# Substitutions in an antibody Fv against RGS12

The target was the RGS domain of human Regulator of G-protein signaling 12.

Target sequence: SFERLLQDPVGVRYFSDFLRKEFSEENILFWQACEYFNHVPAHDKKELSYRAREIFSKFLCSKATTPVNIDSQAQLADDVLRAPHPDMFKEQQLQIFNLMKFDSYTRFLKSPLYQECI

Starting Fv, with heavy (HC) and light (LC) chains each numbered sequentially: VH: EVQLVQSGAEVKKPGASVKVSCKASGYTSTKVYVHWVRQAPGQGLEWIGGILPIFSYTKYRQKFQGRVTMTADTSTSTVYMELSSLRSEDTAVYYCARGPDGDEDGGIVMYMEVWGQGTLVTVSS VL: DVQVTQSPSSLSASVGDRVTITCRSSQSLLDNYGESYLSWYLHKPGKAPQLLIYEASTRASGVPDRFSGSGSGTDFTLTISSLQPEDFATYYCMQYLSPFLTFGQGTKVEIK

Structure prediction before any mutation:
Amino acid sequence: SFERLLQDPVGVRYFSDFLRKEFSEENILFWQACEYFNHVPAHDKKELSYRAREIFSKFLCSKATTPVNIDSQAQLADDVLRAPHPDMFKEQQLQIFNLMKFDSYTRFLKSPLYQECI
Amino acid sequence: EVQLVQSGAEVKKPGASVKVSCKASGYTSTKVYVHWVRQAPGQGLEWIGGILPIFSYTKYRQKFQGRVTMTADTSTSTVYMELSSLRSEDTAVYYCARGPDGDEDGGIVMYMEVWGQGTLVTVSS
Amino acid sequence: DVQVTQSPSSLSASVGDRVTITCRSSQSLLDNYGESYLSWYLHKPGKAPQLLIYEASTRASGVPDRFSGSGSGTDFTLTISSLQPEDFATYYCMQYLSPFLTFGQGTKVEIK
Repeated sequence: SFERLLQDPVGVRYFSDFLRKEFSEENILFWQACEYFNHVPAHDKKELSYRAREIFSKFLCSKATTPVNIDSQAQLADDVLRAPHPDMFKEQQLQIFNLMKFDSYTRFLKSPLYQECI
Repeated sequence: EVQLVQSGAEVKKPGASVKVSCKASGYTSTKVYVHWVRQAPGQGLEWIGGILPIFSYTKYRQKFQGRVTMTADTSTSTVYMELSSLRSEDTAVYYCARGPDGDEDGGIVMYMEVWGQGTLVTVSS
Repeated sequence: DVQVTQSPSSLSASVGDRVTITCRSSQSLLDNYGESYLSWYLHKPGKAPQLLIYEASTRASGVPDRFSGSGSGTDFTLTISSLQPEDFATYYCMQYLSPFLTFGQGTKVEIK
């Protein structure tokens, strides 16, 4: 399953290579950054603030260097950075998870890279 | 059963923008890409890009990146393509097209089964 | 990007002729189940393009059996076994293994 693929470091490496060939690697990079962020302790305000700003500037702001496609209802304003918490990106992460599962993952399963992975 | 009906012909001046609509009638799924393809006079078919309406996820041919925007309104089964900074070489017939419905295990199918009637966009000074 | 190149660019033929058009891909279009992601379209002046063949060799619904596709991987052929008056048109191959879709340049089939 896609859920199990993302939990397997070898599987993620092959899937990331596939996404790079499709010029959509930003999706897995964003998902992984959010996954790390979700596990930052709520009391670690310095790390939360640092990581939240890094994720927002790289993937989510209007001038992002590696933007992901988030639908308008899930857009985040930059004022959320003033009070970061571990759950703040979960909705956006879920949206990108579902996009990858529905689109890229289905093509990956039919690709030669997947055959090498199994 | 599915028909794609496009908006009517447009005449534009260089530098303007055009927005073409593509409305699905009959049963349709939001789980397929809707593609935009154009044909300039004397030229072949050229894929511009596509949108996956359920996620509003777009992919564009690099040469159109920055000038094209595709959007979807799933409540009216309509997708739009807007092309800005028009030039004379953008004169073409613009088609929308979509693939057949896939099943959940079969994934998205990318060949173009259903085509709109085309929209002539003329860019002249 | 994956490129596809057709040959010839144009041809002249008579009703009843056998017509063969080739399409070559810059990379293999095979998936891991052996299917090739190559489709063929017919385009007549003033009309929308029409799907003829998908998965290299499968005829779309309603397409006459005089149209056949063959080939796998990188080399593909569209054959019209006995050309009819309605078949004078431009034919395009398209690869859809990559989500960045590419058409061949087209082959115009004209009346001789």

All structures and binding effects described here were predicted by computation, not measured.

## 1. LC L97→F/S98→N

LC L97→F/S98→N was predicted to be neutral, leaving the starting design as the current lead. Neither CDR-L3 residue had a steady contact before, and afterward LC F97 only grazed target P112 and LC N98 target K21. Elsewhere, HC K59 lost its hydrogen bond to the target E22 backbone, while HC S56 reached target D71.

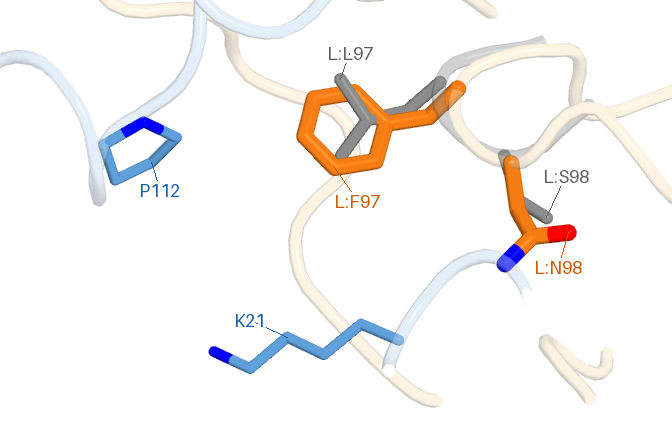
LC L97→F/S98→N near target K21 and P112, with old side chains gray, new ones orange and target residues blue. Throughout, dashed lines are the polar contacts of just the one model drawn; a bond that most other predictions lack is treated as absent in the text.

## 2. LC P99→Q

Predicted affinity fell sharply with LC P99→Q. The CDR-L3 proline had rested against target E22 and R107, and the mutant could not be placed reliably on the target. Proline restricts the backbone, so a longer, flexible glutamine may have disturbed both loop shape and fit.

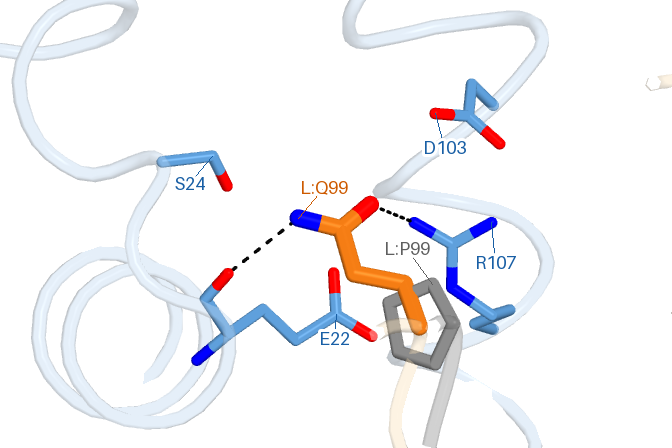
LC P99→Q with target E22, S24, D103 and R107.

## 3. LC Y37→W/P99→Y

LC Y37→W/P99→Y was computed to be strongly unfavorable. LC Y37 had only brushed target K110, whereas LC P99 lay against target E22 and R107. No dependable complex emerged. Losing the proline was a plausible cause, given mutant 2, although the bulky tryptophan may have contributed.

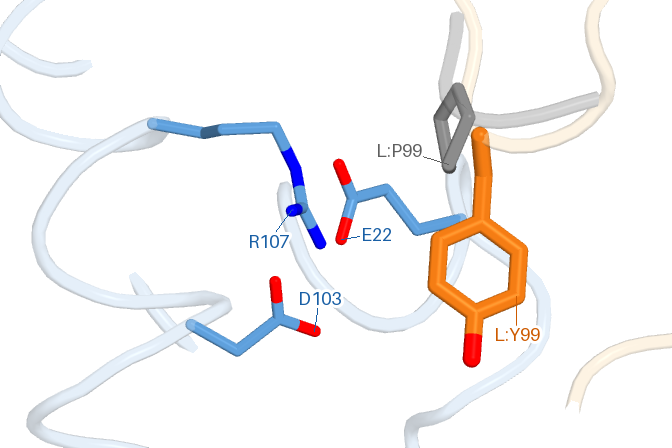
LC P99→Y with target E22, D103 and R107.

## 4. LC N32→V/Y33→K

With LC N32→V/Y33→K, predicted affinity was essentially unchanged. In CDR-L1, valine gave up the asparagine's hydrogen bonds to target Q115 and the backbone of target L109 and S111. It kept the backbone-to-backbone bond with target K110 and leaned on target K110 and Q115, perhaps compensating. LC K33 lost the tyrosine's contact with target K110.

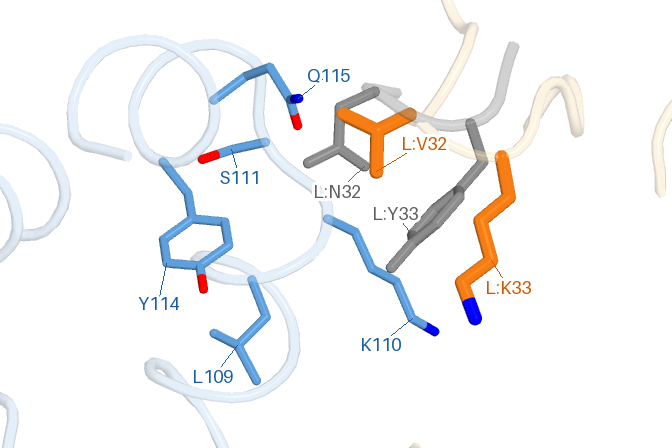
LC N32→V/Y33→K with target L109, K110, S111 and Q115.

## 5. HC S56→T/LC Y37→Q

HC S56→T/LC Y37→Q was predicted to impair binding severely. HC T56 turned a glancing contact with target N69 into a hydrogen bond from its own backbone, while LC Q37 lost the tyrosine's faint contact with target K110. The bond from HC K59 to target E22 also vanished, as it had in neutral mutant 1. These contacts did not explain so large a drop.

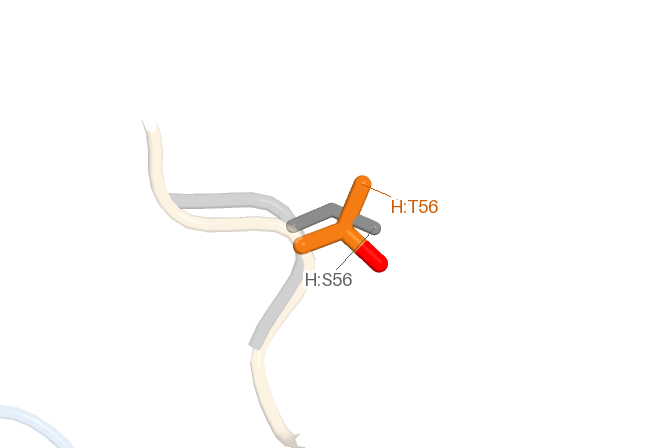
HC S56→T, with no target residue close enough to draw.

## 6. LC D31→Y/F100→N

Predicted affinity was far lower for LC D31→Y/F100→N. LC D31 had sat against target K110 and LC F100 against target F23, and the mutant's placement was uncertain. Removing a negative charge beside a lysine could have been costly, as could offering a polar amide to an aromatic ring.

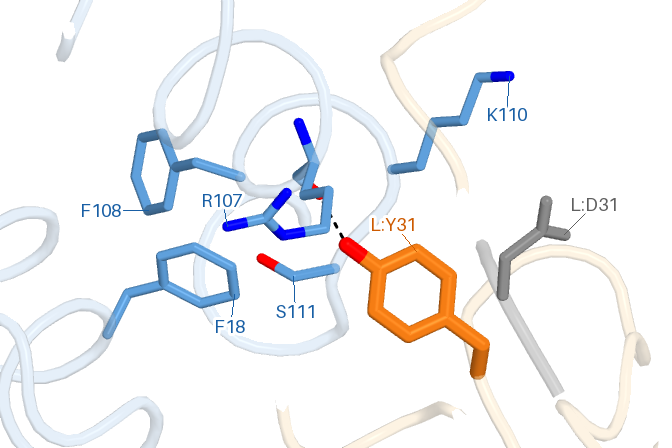
LC D31→Y with target F18, R107, F108, K110 and S111.

## 7. HC F55→L/Y57→M

HC F55→L/Y57→M was predicted to be highly deleterious. In CDR-H2, HC F55 had covered target N98, L99 and F102, and HC Y57 had met target N69 and L99. No trustworthy binding mode remained. Both replacements were hydrophobic, which suggested that this patch needed the broad shape of at least one ring.

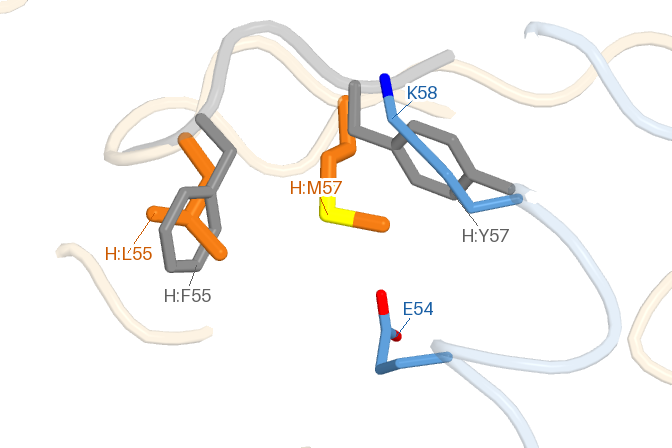
HC F55→L/Y57→M near target E54 and K58, with the old binder laid onto the new pose.

## 8. HC G107→T/LC Y33→E

Predicted affinity rose with HC G107→T/LC Y33→E, which became the current lead. The CDR-H3 glycine had scarcely reached target T106, whereas threonine settled against target T106 and K110. LC E33 gave up the tyrosine's contact with that lysine, but HC D105 gained a salt bridge to it and LC N32 a hydrogen bond to its backbone. This rearrangement apparently outweighed lost contacts from HC L52 and I108 to target F102, though neither substitution could be credited alone.

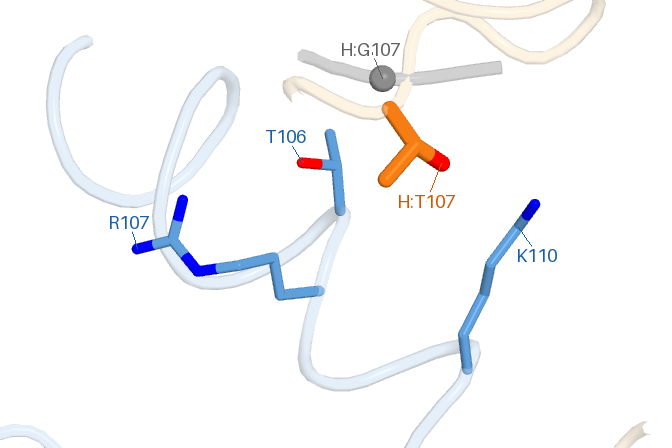
HC G107→T with target T106, R107 and K110.

## 9. HC K31→N/T107→V

HC K31→N/T107→V was computed to be unfavorable. HC N31 engaged target F102 more closely than the lysine had, but HC V107 lost target T106 while keeping target K110. That lysine's salt bridge switched from HC D105 to LC E33. Valine resembles threonine in shape but lacks its hydroxyl, so that group may have helped organize the site.

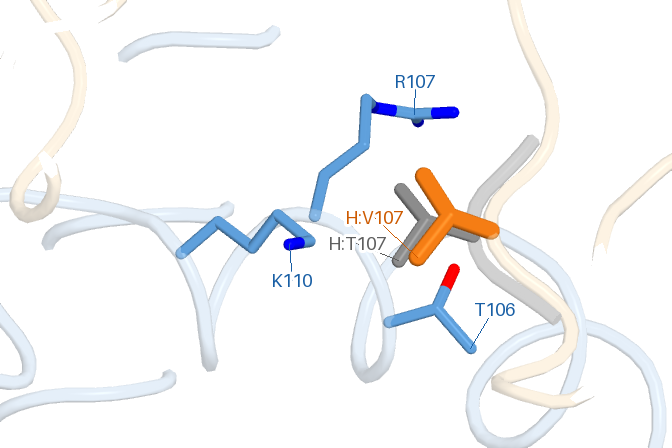
HC T107→V with target T106, R107 and K110.

## 10. LC P99→S/F100→L

LC P99→S/F100→L was predicted to be neutral and was not kept. Serine replaced the proline's packing against target E22 with a hydrogen bond to that residue's backbone, and leucine preserved the contact with target F23. A small residue thus seemed tolerable at LC 99 where glutamine had not been, although opposing effects could have canceled.

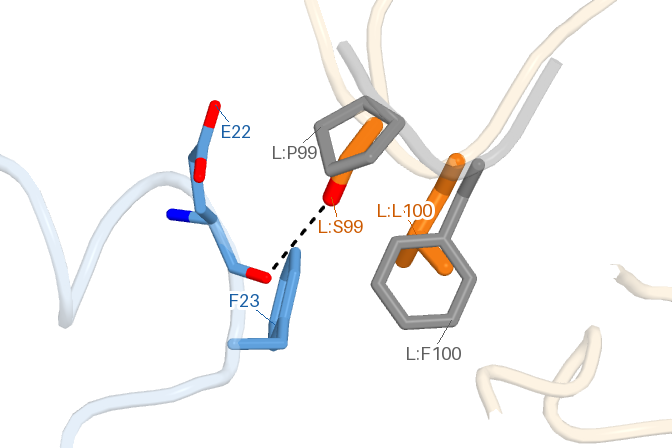
LC P99→S/F100→L with target E22 and F23.

## 11. HC K31→I/S56→E

Predicted affinity held about level with HC K31→I/S56→E, and the current lead stayed. HC I31 lost a marginal contact with target F102. Where serine had skimmed target N69, HC E56 bonded to it through its backbone, touched target D71 and hydrogen-bonded to the target S72 backbone. Bringing two acidic side chains together may have offset the added bonds.

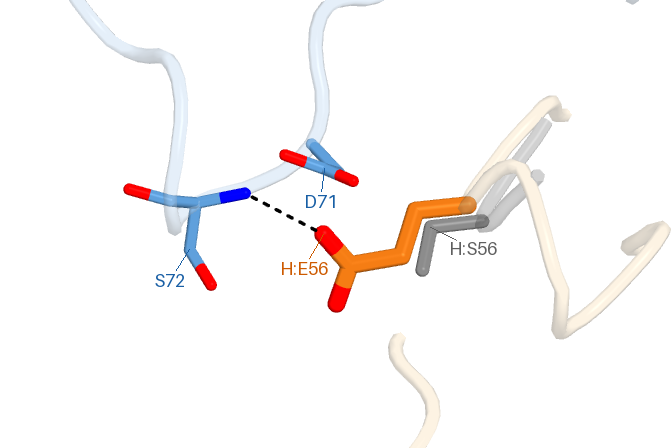
HC S56→E with target D71 and S72.

## 12. HC L52→N/LC D31→Y

HC L52→N/LC D31→Y was predicted to impair binding greatly. HC L52 had lain against target D103 and LC D31 against target K110, and the new complex was too uncertain to interpret. Sharing LC D31→Y with mutant 6 made that substitution a suspect, without isolating it.

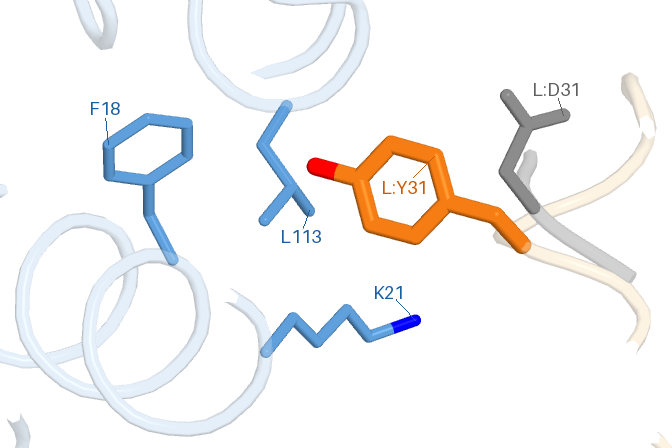
LC D31→Y near target F18, K21 and L113, with the old binder laid onto the new pose.

## 13. HC T107→V/LC N32→T

For HC T107→V/LC N32→T, predicted affinity fell steeply. Valine kept only faint contact with target T106 and K110, and the lysine's salt bridge again moved from HC D105 to LC E33. LC T32 retained the packing and backbone-to-backbone bond but lost the side-chain hydrogen bonds to the backbone of target L109, K110 and S111. Since mutant 4 had tolerated losing this asparagine, the cost probably depended on the combination or the altered surroundings.

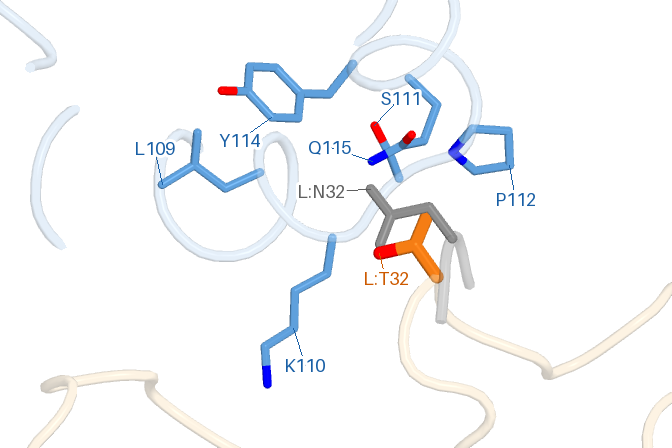
LC N32→T with target L109, K110, S111 and Q115.

## 14. HC I108→P/LC S98→N

HC I108→P/LC S98→N was computed to be slightly favorable and became the current lead. The CDR-H3 isoleucine had contacted target D103, whereas proline met target F102. LC N98 brushed target K21, where serine had lacked a steady partner. HC L52 also regained target F102, and LC P99 target R107. Proline may have steadied the loop, but it was not tested alone.

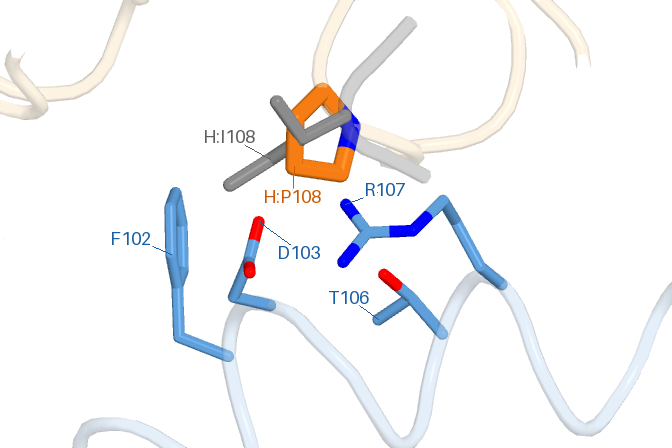
HC I108→P with target F102, D103, T106 and R107.

## 15. HC T58→L/P108→Y

HC T58→L/P108→Y was predicted to be strongly deleterious. HC T58 had lightly touched target N69 and HC P108 had rested on target F102, and the mutant found no convincing placement. Tyrosine may have crowded the target helix, or leucine may have suited the polar asparagine poorly.

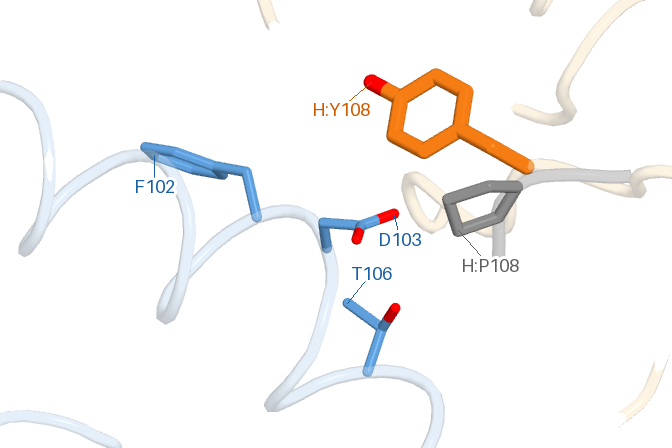
HC P108→Y with target F102, D103 and T106.

## 16. LC F100→L

Predicted affinity was higher with LC F100→L alone, and the substitution was kept. Both side chains lay against target F23, so the contacts did not explain the gain, though the smaller leucine may have fitted more easily. The result hinted that LC P99→S had masked a benefit in mutant 10, but the backgrounds differed.

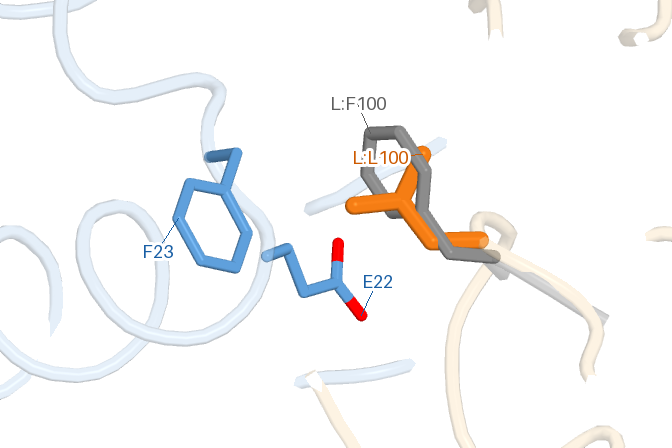
LC F100→L with target E22 and F23.

## The final design and the target's preferences

Mutant 16 was the best overall, with far higher predicted affinity than the start and a confidently modeled interface. It carried HC G107→T/I108→P and LC Y33→E/S98→N/F100→L.

Final sequence: VH: EVQLVQSGAEVKKPGASVKVSCKASGYTSTKVYVHWVRQAPGQGLEWIGGILPIFSYTKYRQKFQGRVTMTADTSTSTVYMELSSLRSEDTAVYYCARGPDGDEDGTPVMYMEVWGQGTLVTVSS VL: DVQVTQSPSSLSASVGDRVTITCRSSQSLLDNEGESYLSWYLHKPGKAPQLLIYEASTRASGVPDRFSGSGSGTDFTLTISSLQPEDFATYYCMQYLNPLLTFGQGTKVEIK

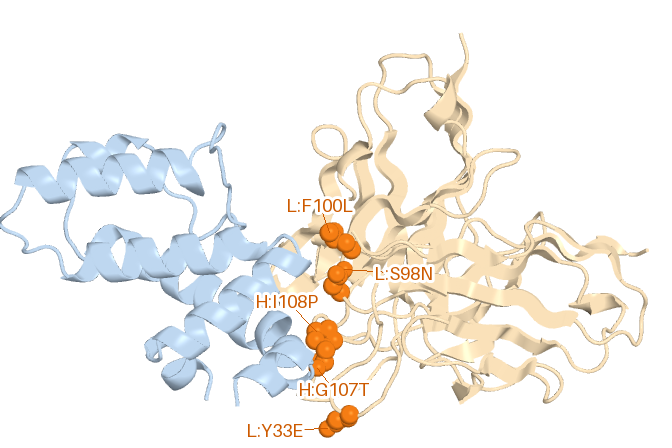
The whole final complex, with the target pale blue, the binder pale orange and side chains that differ from the start as orange spheres.

The predictions favored nonpolar cover for the helical surface around target L99 and F102, supplied by aromatic HC F55 and Y57 with HC L52 and P108. Hydrogen bonds bordered this patch, from HC Y33 to target D103 and from HC S56 and T58 to target N69. Around target K110, they favored small polar residues: threonine at HC 107, aspartate at LC 31 and, depending on context, asparagine at LC 32. At target E22 and F23, they favored proline at LC 99 and leucine at LC 100, with HC K59 bonding to the target backbone.

The clearest thing to avoid was a large side chain at LC 99. On the weaker evidence of paired substitutions, the predictions also disfavored tyrosine at LC 31 or HC 108, valine at HC 107, HC S56→T together with LC Y37→Q, and removing both aromatic rings at HC 55 and 57.